Paired mutations in a nanobody against a Campylobacterota toxin

A surface where carboxylates lie beside nonpolar side chains poses a chemical problem: a binder has to cover the oily atoms without stripping water from the charges and leaving them unpaired. The site examined here, on the toxin component of a Campylobacterota toxin-antitoxin system, was of this kind. All structures and binding outcomes below came from calculation, with no experimental measurement.

Target sequence: MEKRVAHYNLQSIKDFISGGKYFITRTARVDYVNLGFDDDEVIEIIMSLVHQDLYKSMTTYSDNKIWQDVYHKRVNNLELYIKLQMTSEAIVISFKERT

Starting nanobody: QVQLQESGGGLVQAGGSLRLSCTTSGFTISNFQLSWFRQAPGEEREFVGAIRWSDGSTDYADSVKGRFTISRDNAKNTFYLQMNSLKTEDTAVYYCAKIFPLRDPRDPESAKYWGQGTQVTVSS

In silico complex, binder last:
């Protein structure tokens, strides 16, 4: 399922990240290291997101009750695809170049 | 571990040319923005120029436009500062710096990583 509105409150995600209550998946980390970013730079980019950067929200392939919010952000002429989830912590699911 | 190392500094006569190198390691350069700064004794660090890897766009301080050129060699992970028509006021320690992705490349406080610097001395 997909929708064109965020499932999670972006400020709540940012508050979890600022509080150190976040997790970055191995796939996300591998992808942004290959783009030349480190963790601090990725966090600064995520903290810069605004609601207008939202592309869509979608359910996971394996569980239609789990939503993930997709943001698009342009950084240094890179077009980024950033997928975020929130549970008891913020989760960076994807951080990669848009195709 | 991100590392930046400048080389190629030295003594040169006014009107001469010099090419500085900044060798990089520990990051992929696909989203890289690199700035050159310089610092004369008793002065603050001054912006010289910047290059964005993604589109090759460059930016220069007015004091060096037309005399200095920034380029890169991807195979060597190296950026260059070609300095032509050197003047005594170009005497300084020159630094390369990796810039935070969302920050102003002209501002020294935007630098995340600095090189150690290389001395350029222009004699009359």
């Amino acid at each position: 399922m997909e929708k064109r509105v965020a499932h999670y409150n972006l400020q709540s995600i940012k508050d979890f990240i600022s509080g150190g209550k976040y997790f970055i998946t191995r796939t996300a980390r591998v992808d942004y290291v290959n783009l030349g970013f480190d963790d601090d730079e990725v966090i600064e980019i995520i903290m810069s997101l605004v609601h207008q950067d939202l592309y869509k929200s979608m359910t996971t392939y394996s569980d239609n009750k789990i939503w993930q919010d997709v943001y698009h952000k342009r950084v240094n002429n890179l077009e980024l695809y950033i997928k975020l989830q929130m549970t008891s912590e913020a989760i960076v699911i994807s951080f990669k170049e848009r195709t | 571990q991100v590392q930046l190392q400048e080389s190629g500094g030295g003594l040169v006569q006014a009107g001469g040319s010099l090419r500085l190198s900044c060798t990089t390691s520990g990051f992929t350069i696909s989203n890289f923005q690199l700035s050159w700064f310089r610092q004369a004794p008793g002065e603050e660090r001054e912006f010289v120029g910047a290059i964005r890897w993604s589109d090759g766009s460059t930016d220069y301080a007015d004091s060096v436009k037309g005399r200095f050129t920034i380029s890169r060699d991807n195979a060597k992970n190296t950026f260059y500062l070609q300095m032509n028509s050197l003047k005594t006021e170009d005497t300084a320690v020159y630094y390369c710096a990796k810039i935070f992705p969302l920050r102003d490349p002209r501002d020294p406080e935007s630098a995340k990583y600095w090189g150690q610097g290389t001395q350029v001395t222009v004699s009359s």

Residues were numbered sequentially along each chain, without an antibody scheme. Each candidate was made from and compared with the baseline, the best design up to that point.

(1) T28V replaced CDR1 Thr28, which grazed target Val33 and Gly36, and Y113S replaced CDR3 Tyr113, which hydrogen-bonded to target Asp38. The candidate was predicted to bind more weakly. No reliable pose emerged, but serine may have been too short to reach the aspartate.

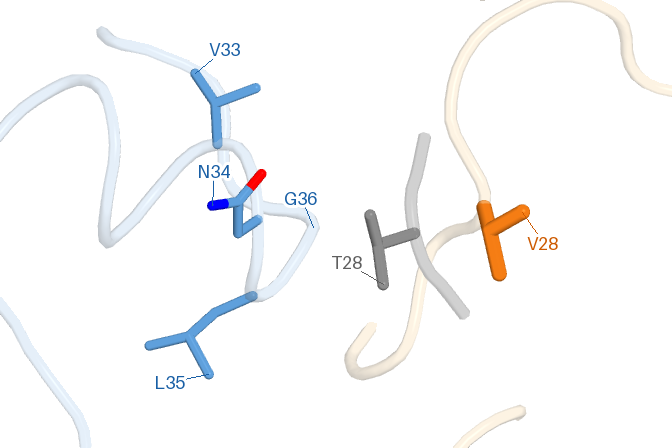
T28V, with the old side chain in gray, the new one in orange, and target Val33, Asn34, Leu35 and Gly36 in blue. These views use one predicted model apiece and draw its polar contacts as dashes; the text follows the consensus of the predictions, so the two can differ.

(2) F27T altered CDR1 Phe27, which had no persistent target contact, and L102H altered CDR3 Leu102, which lay against target Ile45 and Val75. Predicted binding was weaker. The complex could not be modelled with confidence; a polar imidazole may have suited those aliphatic neighbors poorly.

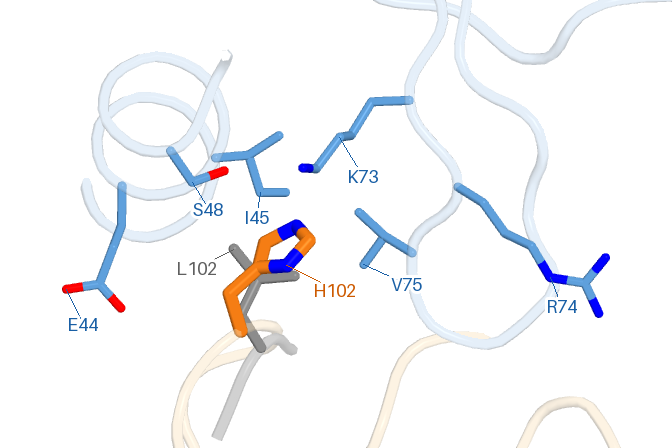
L102H beside target Glu44, Ile45, Ser48 and Val75.

(3) S54G removed a CDR2 hydroxyl from a residue that hydrogen-bonded to the backbone of target Asn76. P101I replaced CDR3 Pro101, which rested on target Phe37 and Glu41. The calculation disfavored the pair. Without a dependable pose, the cause remained unclear.

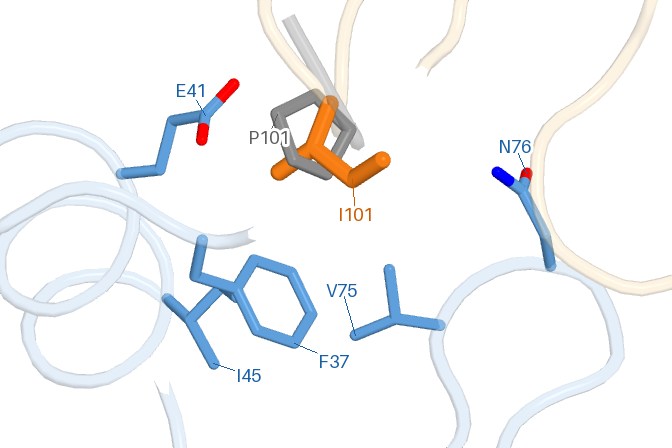
P101I among target Phe37, Glu41, Ile45 and Val75.

(4) P101I and L102T changed adjacent CDR3 residues, the proline touching target Phe37 and Glu41 and the leucine touching Ile45 and Val75. Together they were predicted to diminish binding. Placement was uncertain, although the smaller, more polar threonine may have covered less of the nonpolar patch.

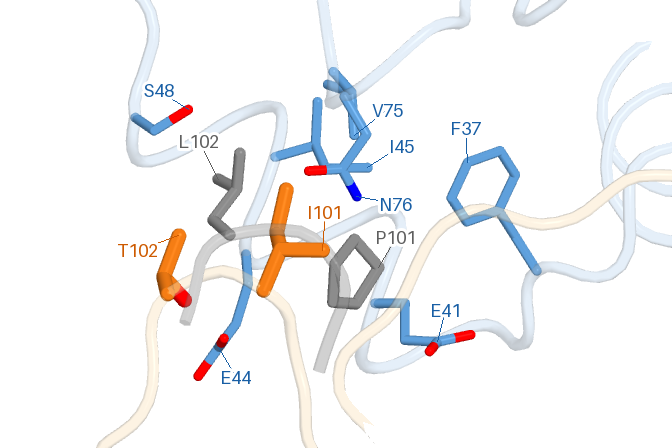
P101I and L102T with target Phe37, Glu41, Ile45 and Val75.

(5) S54E replaced the serine bonded to the target's Asn76 backbone, while P101I replaced the proline against Phe37 and Glu41. Predicted binding was weaker, and no trustworthy pose was found. An added carboxylate may have been unwelcome near an acidic site, but the two effects could not be separated.

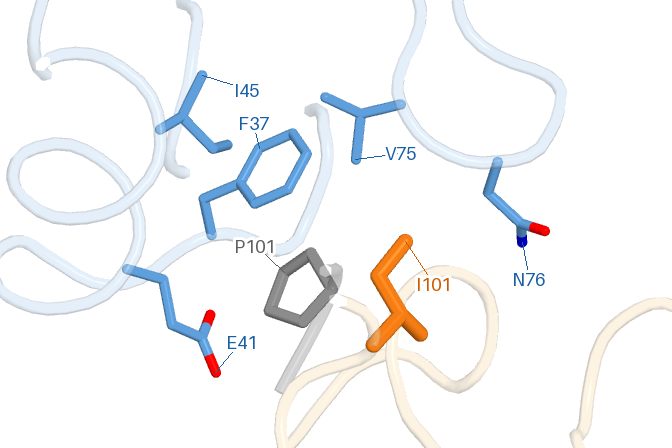
P101I near target Phe37, Glu41, Val75 and Asn76.

(6) R103Y and K112R altered two CDR3 cations. Arg103 formed a salt bridge with target Glu44, and Lys112 paired with target Asp38 while leaning on Glu41. The candidate was disfavored by the calculation. Its geometry was unresolved, but neutral tyrosine could not have preserved the Glu44 ion pair.

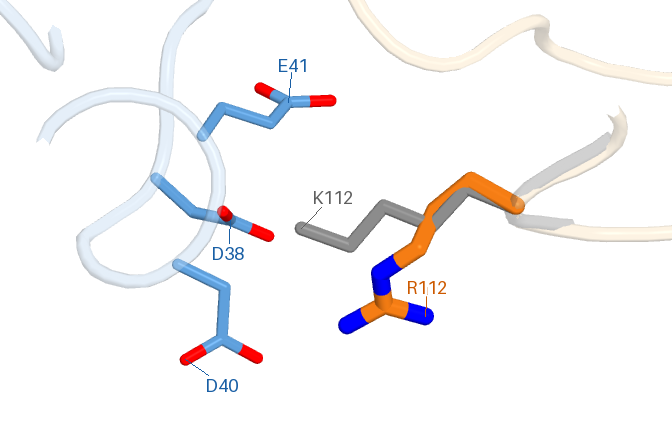
K112R laid onto the earlier design's pose, with target Asp38, Asp40 and Glu41.

(7) Q33P replaced CDR1 Gln33, which brushed target Asn76, and F100L replaced CDR3 Phe100, which lay on target Glu41. This candidate was predicted to bind more weakly. It yielded no reliable complex; proline may have distorted the end of CDR1.

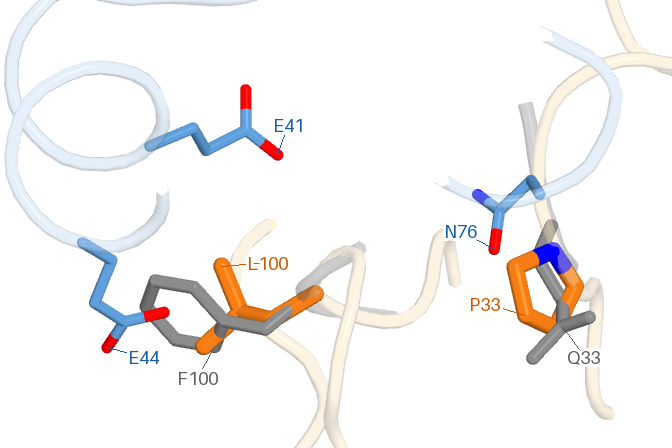
F100L and Q33P with target Glu41, Glu44 and Asn76.

(8) R103Y and K112H replaced the salt-bridge partners of target Glu44 and Asp38, respectively. The mutations were predicted to diminish binding, leaving the starting nanobody as the baseline. The pose was uncertain, but histidine is mostly neutral at physiological pH, so lost positive charge was a plausible cause.

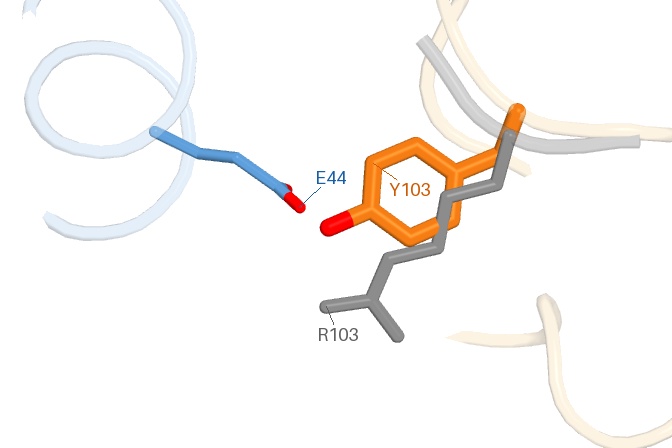
R103Y laid onto the earlier design's pose, with target Glu44.

(9) T28K replaced the threonine skimming target Val33 and Gly36, and F100R replaced the phenylalanine against target Glu41. The candidate was predicted to bind more tightly and became the baseline. Arg100 formed a salt bridge with target Glu44, whereas Lys28 made no lasting contact. The pose shifted, bringing binder Phe32 onto target Gly36 and Phe37, and binder Trp53 onto Asn76. Binder Leu102 and Lys112 lost their packing with Val75 and Glu41, respectively. Better charge complementarity probably helped, though neither mutation was tested alone.

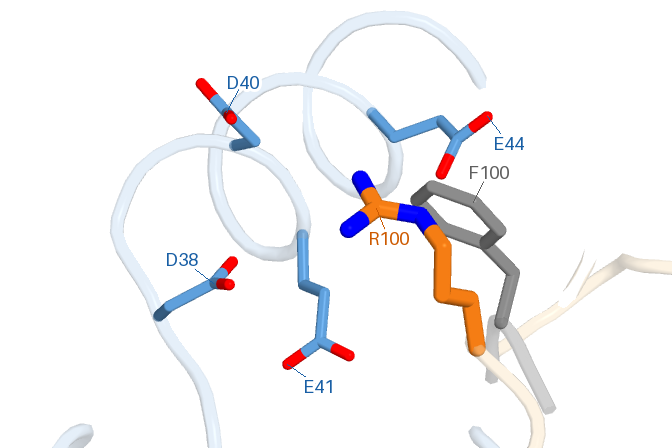
F100R beside target Asp38, Asp40, Glu41 and Glu44.

(10) R100K and R103N replaced the two arginines paired with target Glu44. Predicted binding was weaker. Lys100 only grazed target Glu41, and Asn103 held Glu44 by a hydrogen bond. Trading both salt bridges for a neutral donor probably cost electrostatic attraction.

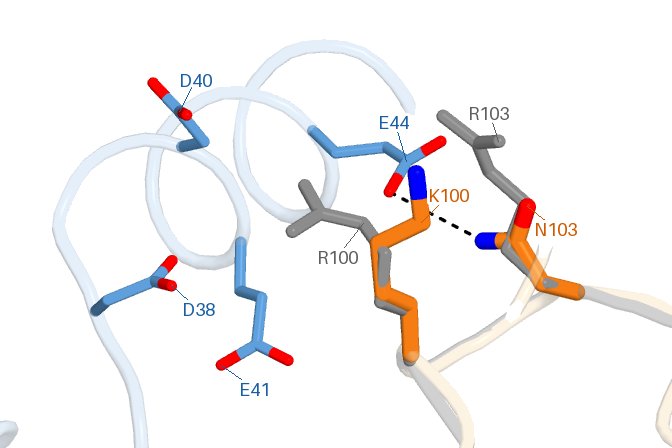
R100K and R103N with target Asp38, Asp40, Glu41 and Glu44.

(11) N31T changed CDR1 Asn31, which touched target Leu78 and hydrogen-bonded through its backbone to Asn76. P101Y changed the proline now nestled among target Phe37, Glu41, Ile45 and Val75. The calculation disfavored this candidate. Thr31 preserved its predecessor's contacts, while Tyr101 gained a backbone hydrogen bond to Glu41 but left Phe37. Binder Arg100, Lys112 and Tyr113 lost their links to target Glu44, Asp40 and Asp38, respectively, suggesting that the bulky ring displaced CDR3.

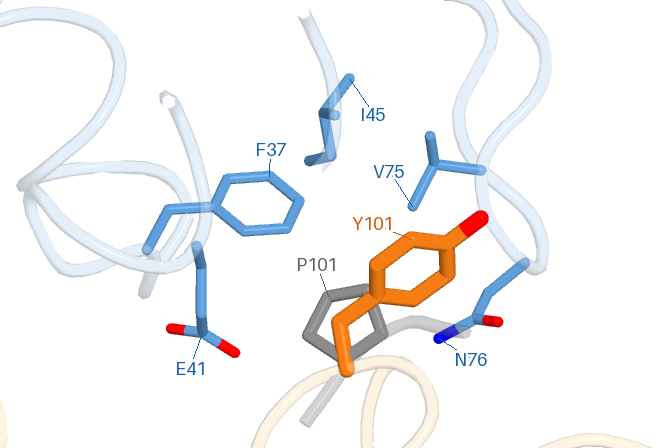
P101Y among target Phe37, Glu41, Ile45 and Val75.

(12) R100Y replaced an arginine paired with target Glu44, and P101D replaced the proline surrounded by target Phe37, Glu41, Ile45 and Val75. Predicted binding was far weaker. No dependable pose resulted, but removing a cation while placing a carboxylate near nonpolar groups and a glutamate was probably costly.

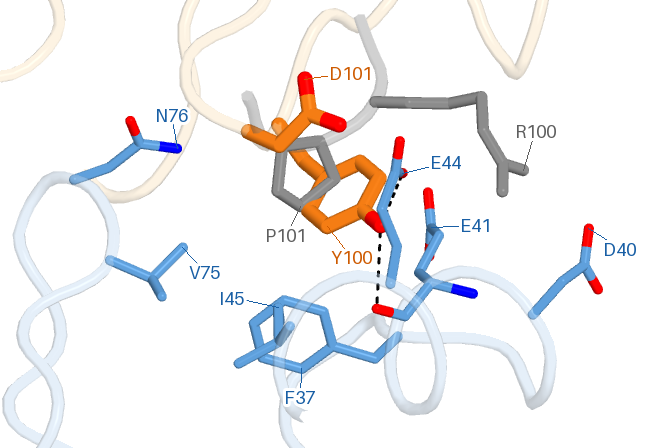
P101D and R100Y with target Phe37, Glu41, Glu44 and Ile45.

(13) R52P and W53F altered CDR2, where Arg52 no longer had a stable target contact. Trp53 lay against target Asn76 and Asn77, with its backbone hydrogen-bonded to the latter. The pair was predicted to boost binding and was carried into the baseline. Pro52 made no persistent contact, and Phe53 kept only the packing against Asn76, so the contacts did not explain the gain.

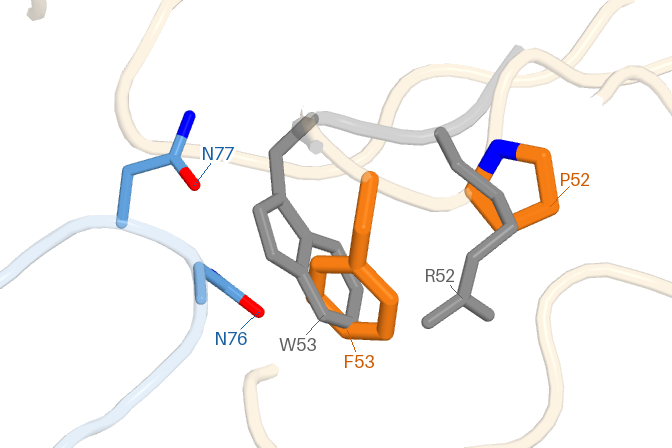
W53F and R52P near target Asn76 and Asn77.

(14) F32M replaced CDR1 Phe32, which covered target Leu35, Gly36 and Phe37. K98I replaced CDR3 Lys98, which hydrogen-bonded to the target's Gly36 backbone and paired with Glu41. The candidate was predicted to bind far more weakly. Met32 merely brushed target Leu35 and Asn76, and Ile98 had no lasting contact. Binder Arg100 switched from Glu44 to Asp38 and Glu41, while binder Pro101 left Val75 and Lys112 lost its bridge to Asp40. Removing both ring and amine probably released the target's Gly36 loop.

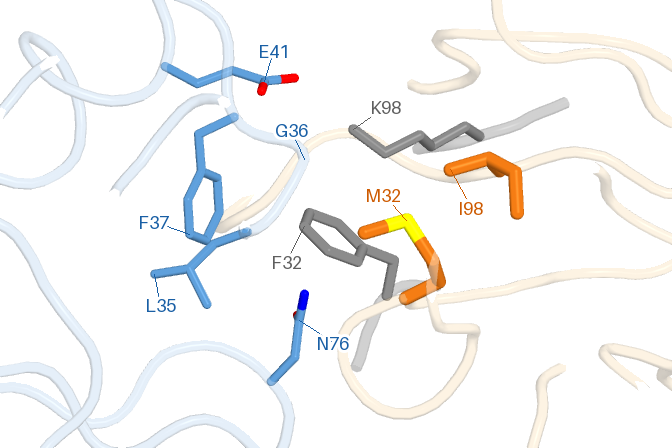
F32M and K98I with target Leu35, Gly36, Phe37 and Glu41.

(15) F27E replaced a phenylalanine now lightly touching target Leu35 and Gly36, and Y113E replaced the tyrosine bonded to target Asp38. The pair was predicted to diminish binding. Glu27 skimmed target Val33 and Gly36, and Glu113 found no stable partner. Binder Lys112 took over the Glu41 salt bridge from Lys98, and binder Phe32 lost Leu35 and Phe37. Repulsion from the acidic surface was a likely contributor.

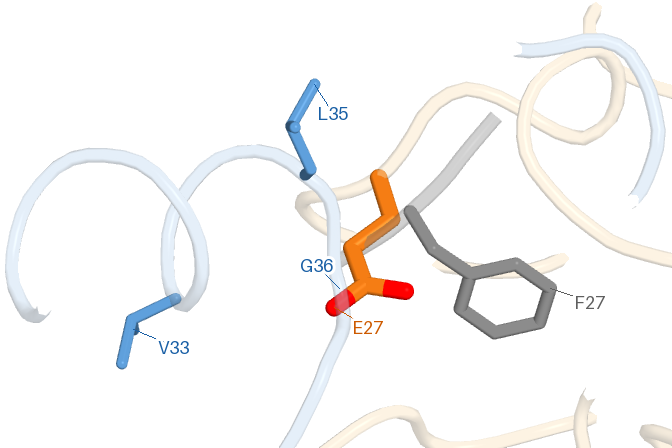
F27E beside target Val33, Leu35 and Gly36.

(16) F32S replaced the ring lying over target Leu35, Gly36 and Phe37, and R103K replaced an arginine paired with target Glu44. The calculation strongly disfavored the candidate. Ser32 only grazed target Asn76, and Lys103 made no persistent contact despite retaining the charge. Binder Asn31 and Leu102 gained contacts, but Lys98 lost its bond to target Gly36 and Pro101 left Val75. Lost aromatic packing and ion pairing may both have mattered.

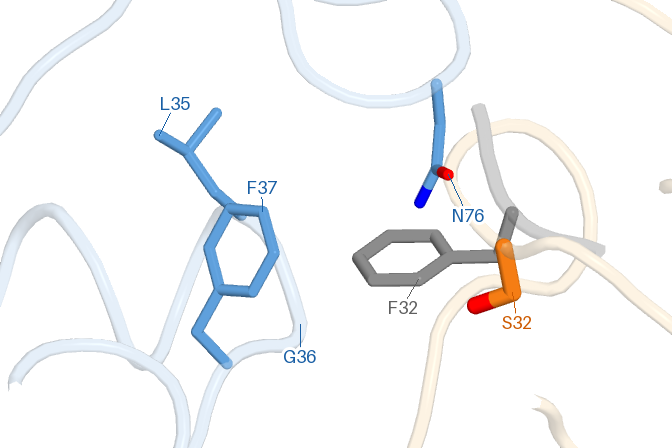
F32S near target Leu35, Gly36, Phe37 and Asn76.

(17) Q33N shortened the glutamine brushing target Asn76, and P101I replaced the proline among target Phe37, Glu41, Ile45 and Val75. Predicted binding was stronger, and both mutations were retained. Asn33 remained marginal, while Ile101 kept the proline's contacts and hydrogen-bonded to Glu41 through its backbone, which offered an NH that proline lacks. Binder Arg100 moved from Glu44 to Asp38 and Glu41, and binder Phe53 gained a backbone bond to Asn77; Phe32 lost target Leu35, and Leu102 lost Ile45. The new backbone donor plausibly helped. Because P101I also appeared in three disfavored candidates, any benefit probably depended on the accompanying mutations or the shifted pose.

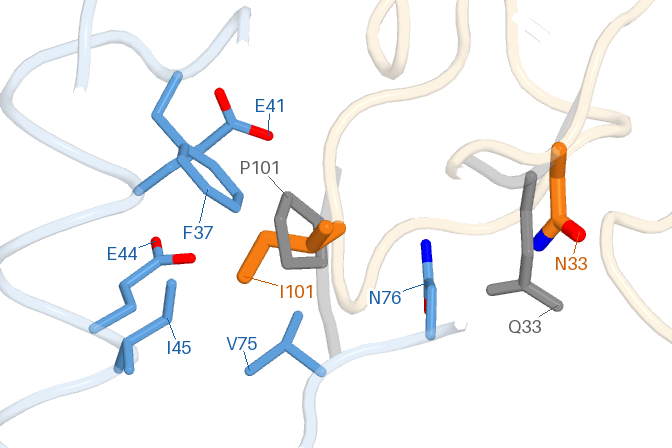
P101I and Q33N with target Phe37, Glu41, Ile45, Val75 and Asn76.

Candidate 17 was the best design overall, carrying T28K, Q33N, R52P, W53F, F100R and P101I. It was predicted to bind far more tightly than the starting nanobody, with moderate confidence in the modelled interface.

Final sequence: QVQLQESGGGLVQAGGSLRLSCTTSGFKISNFNLSWFRQAPGEEREFVGAIPFSDGSTDYADSVKGRFTISRDNAKNTFYLQMNSLKTEDTAVYYCAKIRILRDPRDPESAKYWGQGTQVTVSS

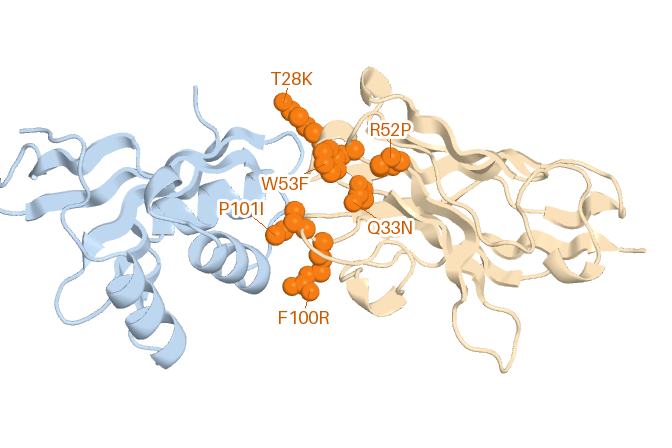
The final complex, with the target in pale blue, the binder in pale orange, and side chains that differ from the start as orange spheres.

The predictions favored a cationic CDR3 with a nonpolar center. Binder Arg100 and Arg103 paired with target Asp38 and Glu44, Lys98 bonded to the Gly36 backbone, and Lys112 rested against Asp38. At binder position 101, a medium aliphatic side chain with a free backbone NH suited the patch formed by target Phe37, Glu41, Ile45 and Val75. Aromatic rings at binder positions 32 and 53 covered the target's Gly36 and Asn76 loops, respectively, and the backbones at positions 30, 31 and 53 engaged target Asn76 and Asn77.

Because mutations came in pairs, these preferences remained inferences. The calculations argued against adding carboxylates, replacing either of those arginines even with lysine, and placing tyrosine at position 101. The largest predicted losses came in candidates that removed binder Phe32 or combined Asp101 with the loss of Arg100.